Mutating an antibody Fv against an archaeal AsnC family protein

Target, an AsnC family protein from Archaea: MVYAYVLITVSIGKIKEVIEAVKKIDGVIEADVITGPYDAIAKIKANDLGELTKTVIQQIHYIEGVIDTTTAIVISV

Starting Fv: VH: QITLKESGPTLVKPTQTLTLTCTVSGFSVAYHIVHWIRQPPGKALEWLGVIVRRGETDYNAAFMSRLTITKDNSKNQVVLTMNNMDPVDTATYYCARPARGLIAFAYWGQGTLVTVSS VL: DIQMTQSPSSLSASVGDRVTITCKASQDIKDRLAWYQQKPGKAPKLLIYDADTRATGVPDRFSGSGYGTDFTFTISSLQPEDIATYFCQQYYITPWTFGQGTKLEIK

Predicted starting complex, target first:
């Protein structure tokens, strides 16, 4: 099981529709609207990194209203 | 009102390069995602690729070697270029975009039929 | 690539009938499925997205259901203006792929 955080920038006026769409994606654990340089953050999971990238991250990226995504993979220290 | 319209040649000879232009109105290609999709006569739709607002592209691997999608934000246009056309590439070509918050295609152009023959 | 298989390929029904069309994905696509209506010479029109959600302005006689690999599209009471070809589409993993279509005719 691989976990990541996705930081999302969203077009002005579209945050409600984008956050609702993000929450519906299988593999999204939680998603929140946030302040600062990003508009939303999602915690995501998949069985492996390939699935995470090709399914969950790609689905977020192609939601109409999403400007950009930045992904940080969770690691153990 | 959101509209998309495909324009370009309707007849292309084998081996030639096809260039189609999607001209949009009611939104800016600088801020929205646009896809290209084609439909061979009597057959299923085929997704060709997408250009996202920052200009990155993703192509269907079946066409990737001869397909380029670009955009011109000042003209509000997205351009499809397909090299080495073959009679099997005869199809109606569409540009399309999702509605806000969707991935599925809510807005479609009327389509343009491109015939590839001698 | 994910193959989408529709059945039936064609269907004839009377006004007022309940019509059911199915779509099967070659692998699990969750709820990442849309249904489109296409009339001759026209672009597809989005009816259903996320397997079960009607697009804006779509009459409530149109519905969808399913999850995973097996999906159903239903017209609860067929109207004359519903003559068209209907397609499913997956958007789980690129390339996006479409079903071959079901041609619907009125008896």
């Amino acid at each position: 099981m691989v976990y990541a955080y996705v930081l999302i920038t969203v077009s002005i006026g579209k945050i409600k529709e984008v956050i609702e769409a993000v929450k519906k994606i299988d593999g999204v654990i939680e998603a929140d609207v946030i302040t600062g340089p990003y508009d939303a953050i999602a915690k995501i999971k998949a069985n492996d990194l390939g699935e995470l990238t090709k399914t969950v991250i790609q689905q977020i990226h192609y939601i109409e209203g999403v400007i950009d995504t930045t992904t940080a993979i969770v690691i153990s220290v | 009102q959101i509209t998309l319209k495909e324009s370009g040649p309707t007849l292309v000879k084998p081996t030639q390069t096809l260039t189609l232009t999607c001209t949009v109105s009611g939104f800016s290609v600088a801020y929205h995602i646009v896809h290209w999709i084609r439909q061979p006569p009597g057959k299923a739709l085929e997704w060709l690729g997408v250009i996202v607002r920052r200009g990155e592209t993703d192509y269907n691997a079946a066409f990737m070697s001869r397909l380029t999608i670009t955009k011109d934000n000042s003209k509000n246009q997205v351009v499809l270029t397909m090299n080495n056309m073959d009679p099997v590439d005869t199809a109606t070509y569409y540009c399309a975009r999702p509605a806000r918050g969707l991935i599925a295609f809510a807005y479609w152009g009327q389509g343009t039929l491109v015939t590839v023959s001698s | 690539d994910i193959q989408m298989t529709q059945s039936p390929s064609s269907l004839s029904a009377s006004v007022g009938d309940r019509v059911t069309i199915t779509c099967k994905a070659s692998q699990d696509i969750k709820d990442r499925l849309a249904w489109y209506q296409q009339k001759p010479g026209k672009a597809p029109k989005l009816l259903i997205y996320d397997a079960d959600t009607r697009a804006t302005g779509v009459p409530d006689r149109f519905s969808g259901s399913g999850y995973g690999t097996d999906f159903t599209f239903t017209i609860s009471s067929l109207q004359p203006e519903d003559i068209a070809t209907y397609f499913c589409q997956q958007y789980y993993i690129t390339p996006w792929t479409f079903g071959q279509g079901t041609k619907l005719e009125i008896k």

The site took in two helical stretches of the target, one carrying Glu17 and Lys24 and the other running from Lys54 to Tyr62. Around them lay the loop residues Ser11, Lys14, Asp26, Glu64 and Val66, and the strand residues Ile67 and Asp68. H: and L: mark the binder's heavy and light chains, unprefixed residues belong to the target, and numbering is sequential along each chain. All structures and binding effects here were computed, not measured.

Round 1. For binding to the target, H:Arg100Val was predicted to be highly beneficial. In CDR-H3, the arginine had formed a salt bridge with Glu17 and a hydrogen bond to the Gly13 backbone. Valine gave up both but still lay against Lys14 and Glu17. Elsewhere, H:Arg53 gained a hydrogen bond to the Val66 backbone and the L:Tyr92 backbone gained one to Gln59, while H:His32 lost its bond to Lys14. Removing a bulky positive group beside Lys14 may have been worth more than the salt bridge. This variant became the running best.

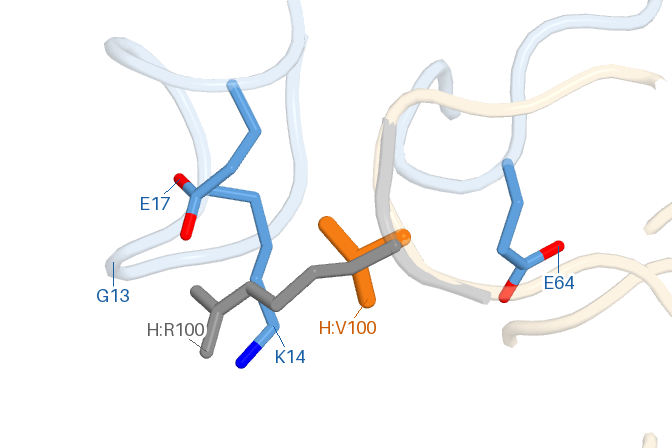
H:Arg100Val beside Gly13, Lys14, Glu17 and Glu64, with the old side chain in gray, the new one in orange and target residues in blue. These views use one predicted model apiece and draw its polar contacts as dashes; only those that persist from model to model count as bonds in the text.

Round 2. What H:Gly101Ala and H:Leu102Ala did, basically, was reduce predicted binding. Both CDR-H3 positions kept their main-chain hydrogen bonds to the Glu64 backbone, and the new methyl of H:Ala101 met Glu17 and Val18. It may have crowded the loop, or the loop may have missed the leucine, since the pair could not separate these effects. Neither mutation was kept.

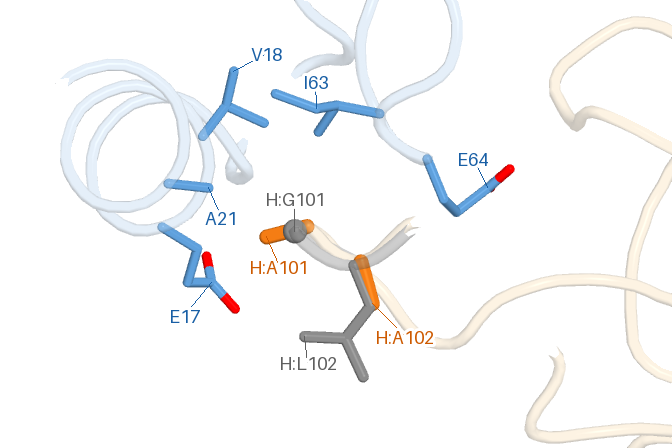
H:Gly101Ala and H:Leu102Ala with Glu17, Val18, Ala21, Ile63 and Glu64.

Round 3. Consider H:Leu102Gln with L:Ile93Ser. Relative to the running best, modelled affinity was neither raised nor lowered. Glutamine preserved the backbone bond to Glu64, which needs no particular side chain. In CDR-L3, isoleucine had rested on Thr55, whereas serine only grazed Lys54 and Thr55. A new backbone bond between L:Thr94 and Lys54 may have offset the contacts lost between H:Arg53 and Val66 and between H:Ile103 and Tyr62. The running best stood.

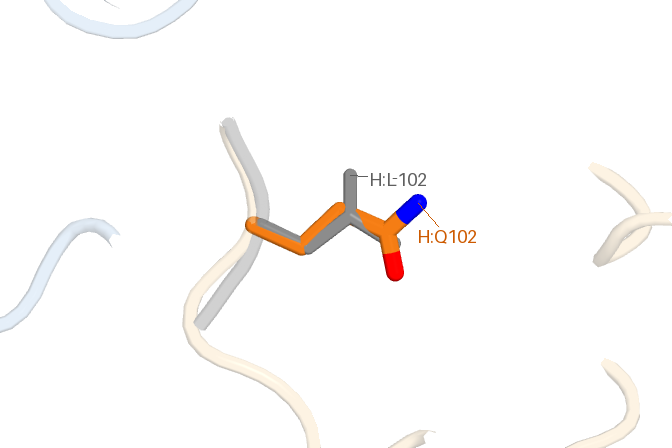
H:Leu102Gln, with no target residue near enough to be drawn.

Round 4. H:Ile33Tyr together with L:Thr94Ser was very harmful to computed binding. The CDR-H1 isoleucine had leaned on Tyr62 and bonded to Glu64 through its backbone, but tyrosine merely brushed His61, Glu64 and Val66. In CDR-L3, serine all but lost the packing and hydrogen bonds that threonine had made with Gln58. Both chains loosened their hold on the same helix, so either mutation could have been responsible, and both were dropped.

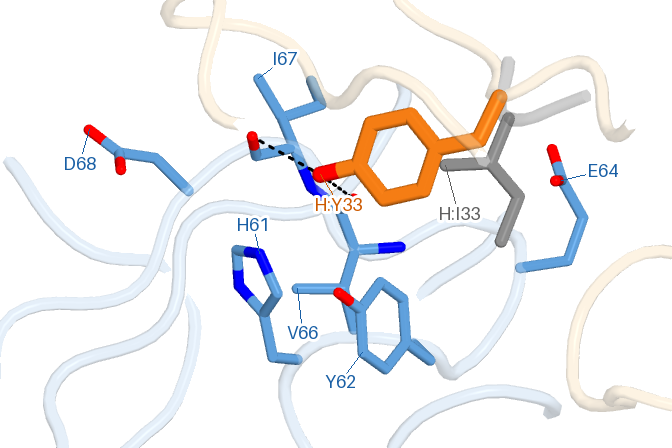
H:Ile33Tyr among His61, Tyr62, Glu64, Val66, Ile67 and Asp68.

Round 5. What H:Arg54Lys did was leave predicted binding about where it was. Like arginine, lysine reached from CDR-H2 to lie against Asp68 and form a salt bridge. Either long, positive side chain apparently served this carboxylate, and the running best retained arginine.

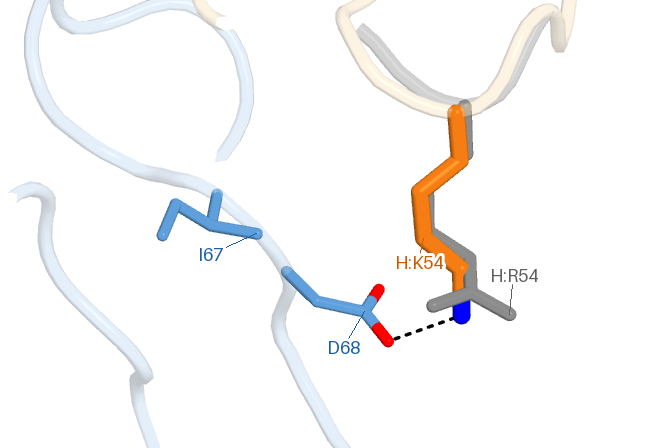
H:Arg54Lys next to Ile67 and Asp68.

Round 6. Take H:Pro98Thr with L:Ile93Asn. Against the running best, expected affinity was sharply lowered. The CDR-H3 proline had sat against Glu64, and the CDR-L3 isoleucine against Thr55. The variant could not be placed reliably on the target, so there were no new contacts to interpret. Losing proline's rigidity might have unsettled the loop, but that was only a guess. The pair was discarded.

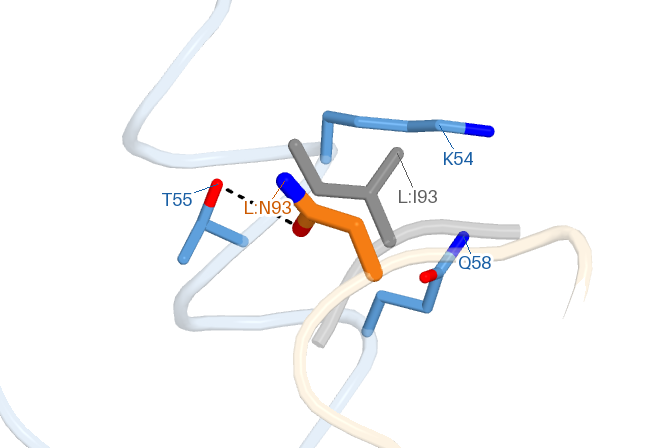
L:Ile93Asn with Lys54, Thr55 and Gln58.

Round 7. For modelled binding, the CDR-H2 pair H:Val50Phe and H:Arg53Met was strongly detrimental. Phenylalanine touched Tyr62 as valine had, but H:Val52 lost contact with that ring, and L:Tyr92 lost its backbone bond to Gln59. Methionine stayed against Val66 and Ile67 but could not donate arginine's hydrogen bonds to the His61 and Val66 backbone. Crowding at Tyr62, lost polar contacts or both could explain the drop. Neither mutation went forward.

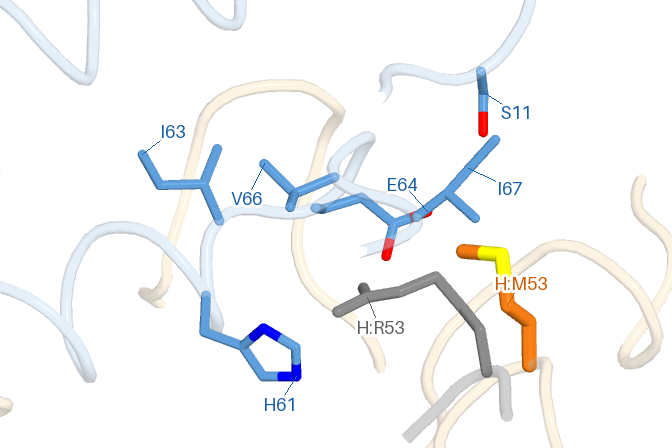
H:Arg53Met with Ser11, His61, Glu64, Val66 and Ile67.

Round 8. What H:Tyr31Asp and H:Ile33Asn did, basically, was boost predicted binding. In CDR-H1, tyrosine had only skimmed Ser11 and Glu64, and aspartate just skimmed Ser11. Asparagine made fainter contact with Tyr62 and Glu64 than isoleucine had, and H:Arg53 let go of Val66. The contacts therefore did not explain the gain, although smaller, polar residues may have suited this charged patch. Both mutations entered the running best.

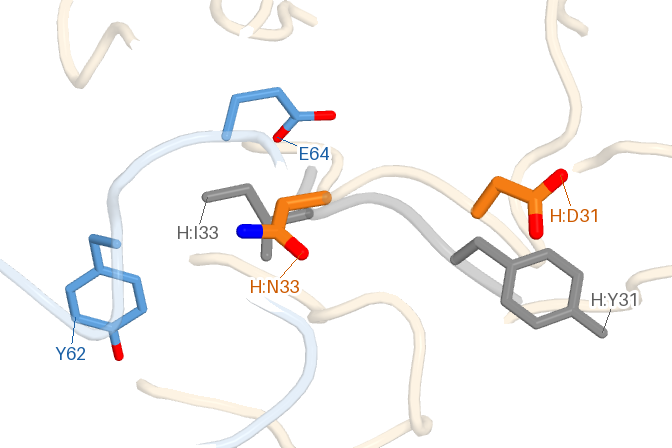
H:Tyr31Asp and H:Ile33Asn with Tyr62 and Glu64.

Round 9. Consider H:Arg53His with H:Leu102Gln. Computed affinity stayed roughly level with the running best. Histidine still rested on Ile67 and exchanged arginine's hydrogen bond to Ser11 for one to the Ile67 backbone, plausibly an even trade. H:Gln102 again maintained the main-chain bond to Glu64. Neither was adopted.

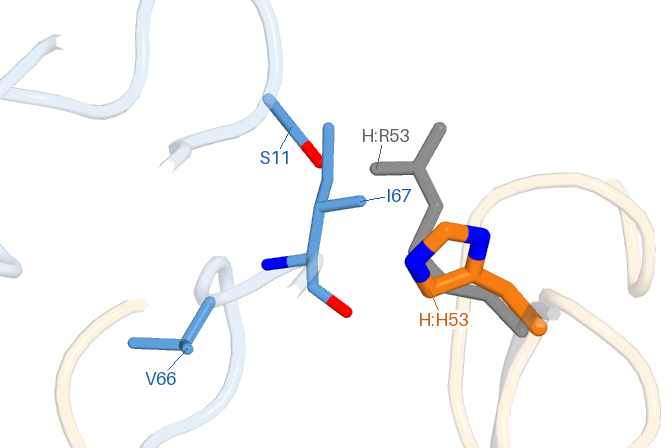
H:Arg53His beside Ser11, Val66 and Ile67.

Round 10. For binding to the target, H:Arg53His with H:Ala99Gly was predicted to be inconsequential. Histidine made the same switch from Ser11 to the Ile67 backbone. In CDR-H3, glycine was as marginal a neighbour of Glu64 as alanine had been, suggesting that the methyl group added little. The running best was unchanged.

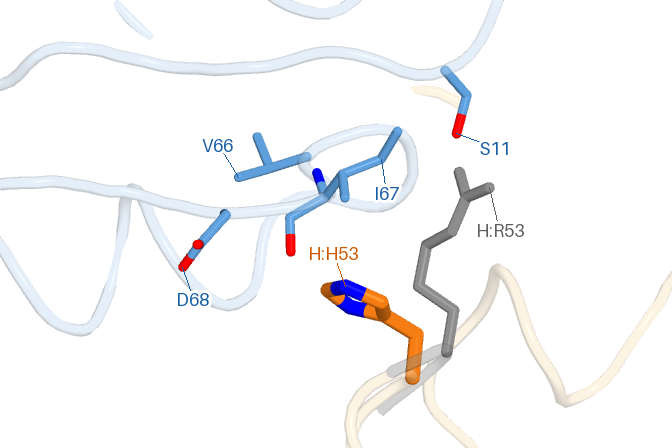
H:Arg53His with Ser11, Val66, Ile67 and Asp68.

Round 11. What H:Gly101Arg did was cut modelled binding severely. The backbone bond to Glu64 survived and the new side chain lay on Glu17, but its positive charge came close to Lys24. The salt bridge from L:Asp50 to Lys24 disappeared, as did the L:Tyr92 backbone bond to Gln59. Repulsion and bulk probably both counted where glycine had let the loop approach closely. Glycine stayed.

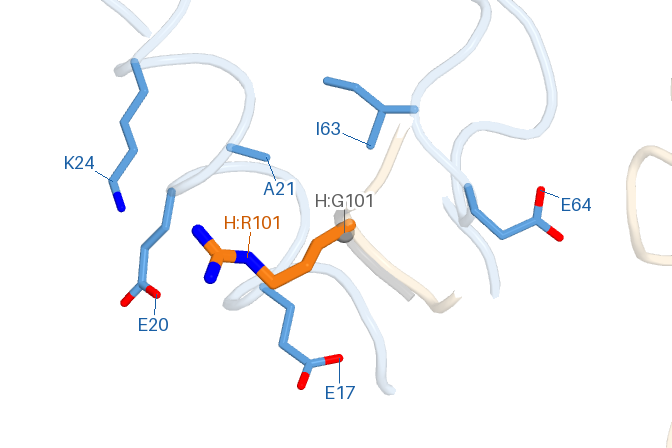
H:Gly101Arg with Glu17, Glu20, Ala21, Lys24, Ile63 and Glu64.

Round 12. Take H:Ala99Leu. Relative to the running best, predicted affinity was greatly lowered. Neither side chain did more than graze Glu64, yet L:Asp50 lost its salt bridge with Lys24 and L:Tyr92 its backbone bond to Gln59. Since glycine had been tolerated here, a likely reading was that leucine needed too much room and shifted CDR-H3 or the adjoining light chain. It was not kept.

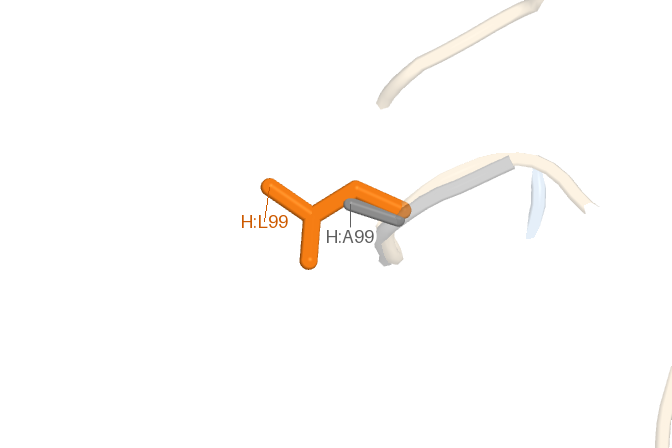
H:Ala99Leu, with no target residue within drawing distance.

Round 13. H:Gly101Ala combined with L:Asp50Lys was very damaging to expected binding. Alanine again touched Glu17 and held the backbone bond to Glu64. In CDR-L2, lysine replaced a salt bridge to Lys24 with a like charge beside it, while L:Arg32 gained a hydrogen bond to Gln59. Charge reversal was the natural suspect, but H:Ala101 had also appeared in the losing pair of round 2 and may have contributed. Both were rejected.

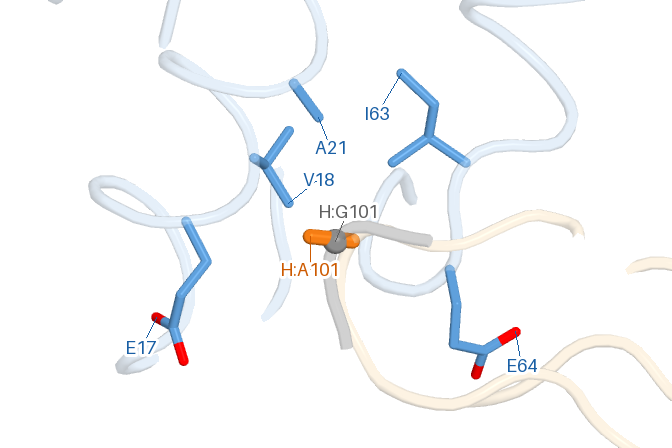
H:Gly101Ala near Glu17, Val18, Ala21, Ile63 and Glu64.

Round 14. What L:Tyr92Glu did, in short, was reduce computed binding. Glutamate preserved this CDR-L3 position's contact with Thr55 and backbone bond to Gln59, and Gln59 picked up hydrogen bonds from L:Arg32 and the L:Tyr91 backbone. However, the salt bridges from L:Lys30 to Asp26 and from L:Asp50 to Lys24 were lost. The extra negative charge may have upset the light chain's charge pairing. Tyrosine remained.

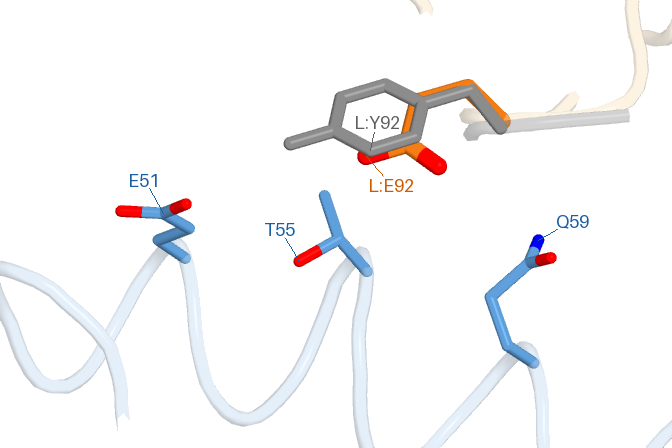
L:Tyr92Glu with Glu51, Thr55 and Gln59.

Round 15. Consider H:Arg53Lys. Compared with the running best, predicted affinity was essentially unchanged. Lysine reproduced both the hydrogen bond to Ser11 and the contact with Ile67, as might be expected of another flexible side chain ending in a donor. It was not carried forward.

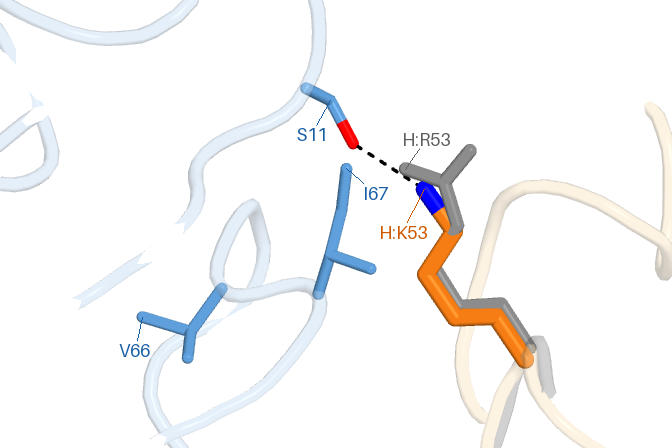
H:Arg53Lys beside Ser11, Val66 and Ile67.

Round 16. For modelled binding to the target, H:Arg53Gln was beneficial. Glutamine kept the Ser11 hydrogen bond and the Ile67 contact, and added a bond to the Val66 backbone that arginine had lacked since round 8. Positive charge thus seemed unnecessary here, and a shorter amide that can both donate and accept may have fitted better than arginine, lysine or histidine. This became the running best.

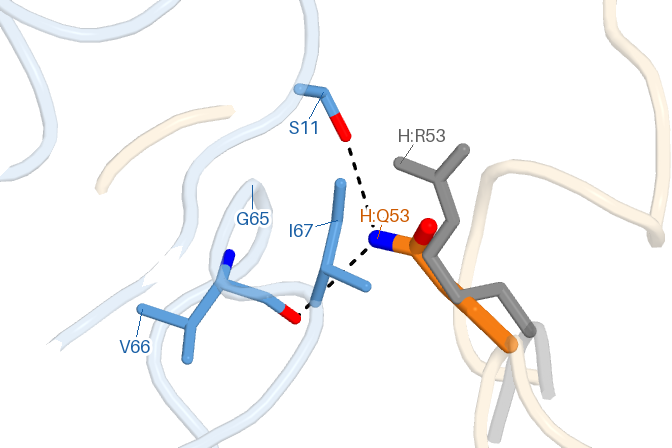
H:Arg53Gln with Ser11, Gly65, Val66 and Ile67.

Round 17. What H:Val52Phe and H:Asp58Asn did was raise predicted binding. In CDR-H2, phenylalanine covered His61 as well as Tyr62, where valine had reached only Tyr62, and asparagine retained aspartate's hydrogen bond to Tyr62. Nearby, H:His35 met Tyr62, H:Asn33 hydrogen-bonded to Glu64, and the H:Asp31 backbone bonded to Lys14. H:Arg97 lost its salt bridge with Glu64, and H:Arg54 its packing against Asp68, though not its charge pairing. Broader aromatic contact was a plausible cause, but neither mutation was tested alone. Both were kept.

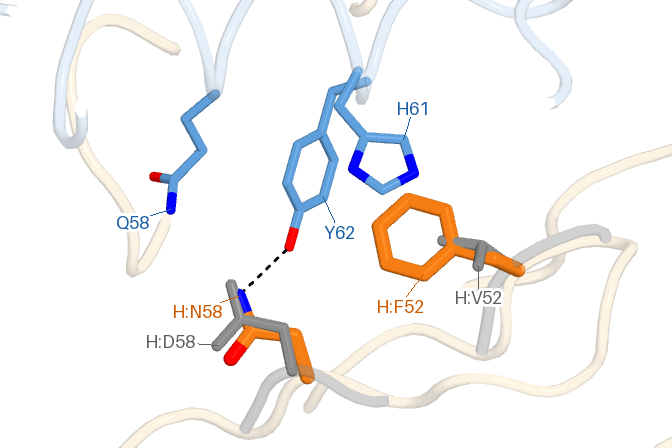
H:Val52Phe and H:Asp58Asn with Gln58, His61 and Tyr62.

The best design overall came from round 17: VH: QITLKESGPTLVKPTQTLTLTCTVSGFSVADHNVHWIRQPPGKALEWLGVIFQRGETNYNAAFMSRLTITKDNSKNQVVLTMNNMDPVDTATYYCARPAVGLIAFAYWGQGTLVTVSS VL: DIQMTQSPSSLSASVGDRVTITCKASQDIKDRLAWYQQKPGKAPKLLIYDADTRATGVPDRFSGSGYGTDFTFTISSLQPEDIATYFCQQYYITPWTFGQGTKLEIK

It carried H:Tyr31Asp, H:Ile33Asn, H:Val52Phe, H:Arg53Gln, H:Asp58Asn and H:Arg100Val, with the light chain unchanged. It was predicted to bind far better than the start, with a confidently modelled interface.

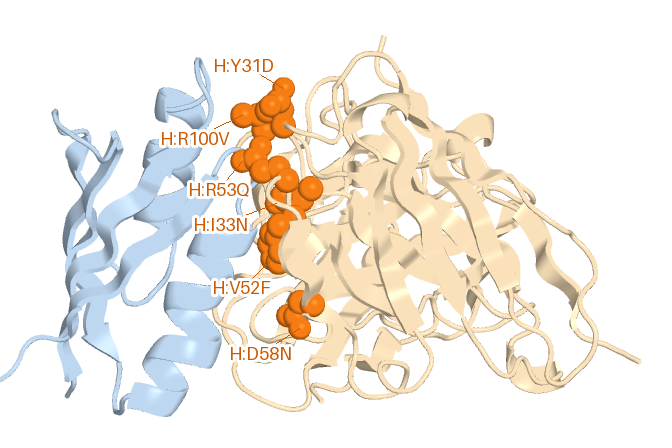
The whole final complex, with the target in pale blue, the binder in pale orange and side chains that differ from the start as orange spheres.

Overall, the predictions favored a binder that surrounded Glu64 and Tyr62. Glu64 took backbone hydrogen bonds from H:Gly101 and H:Leu102 and polar contacts from H:His32 and H:Asn33. Tyr62 sat among hydrophobic and aromatic side chains, including H:Val50, H:Phe52, H:Ile103 and L:Trp96, with H:Asn58 as a hydrogen-bonding partner. Around that core, the predictions preferred valine over arginine at H:100, a neutral amide at H:53 and the small polar pair at H:31 and H:33, and they accepted either arginine or lysine at H:54 opposite Asp68.

On the light chain, the favored design paired L:Asp50 with Lys24 and L:Lys30 with Asp26, while L:Tyr92, L:Ile93 and L:Thr94 followed the helix at Thr55, Gln58 and Gln59. The clearest things to avoid were bulk at H:99, a large positive residue at H:101 and an acid at L:92. With less certainty, because they were tried only in pairs, the predictions also argued against aromatics at H:33 or H:50, methionine at H:53, alanine at H:101, lysine at L:50, and replacing H:Pro98 or L:Thr94.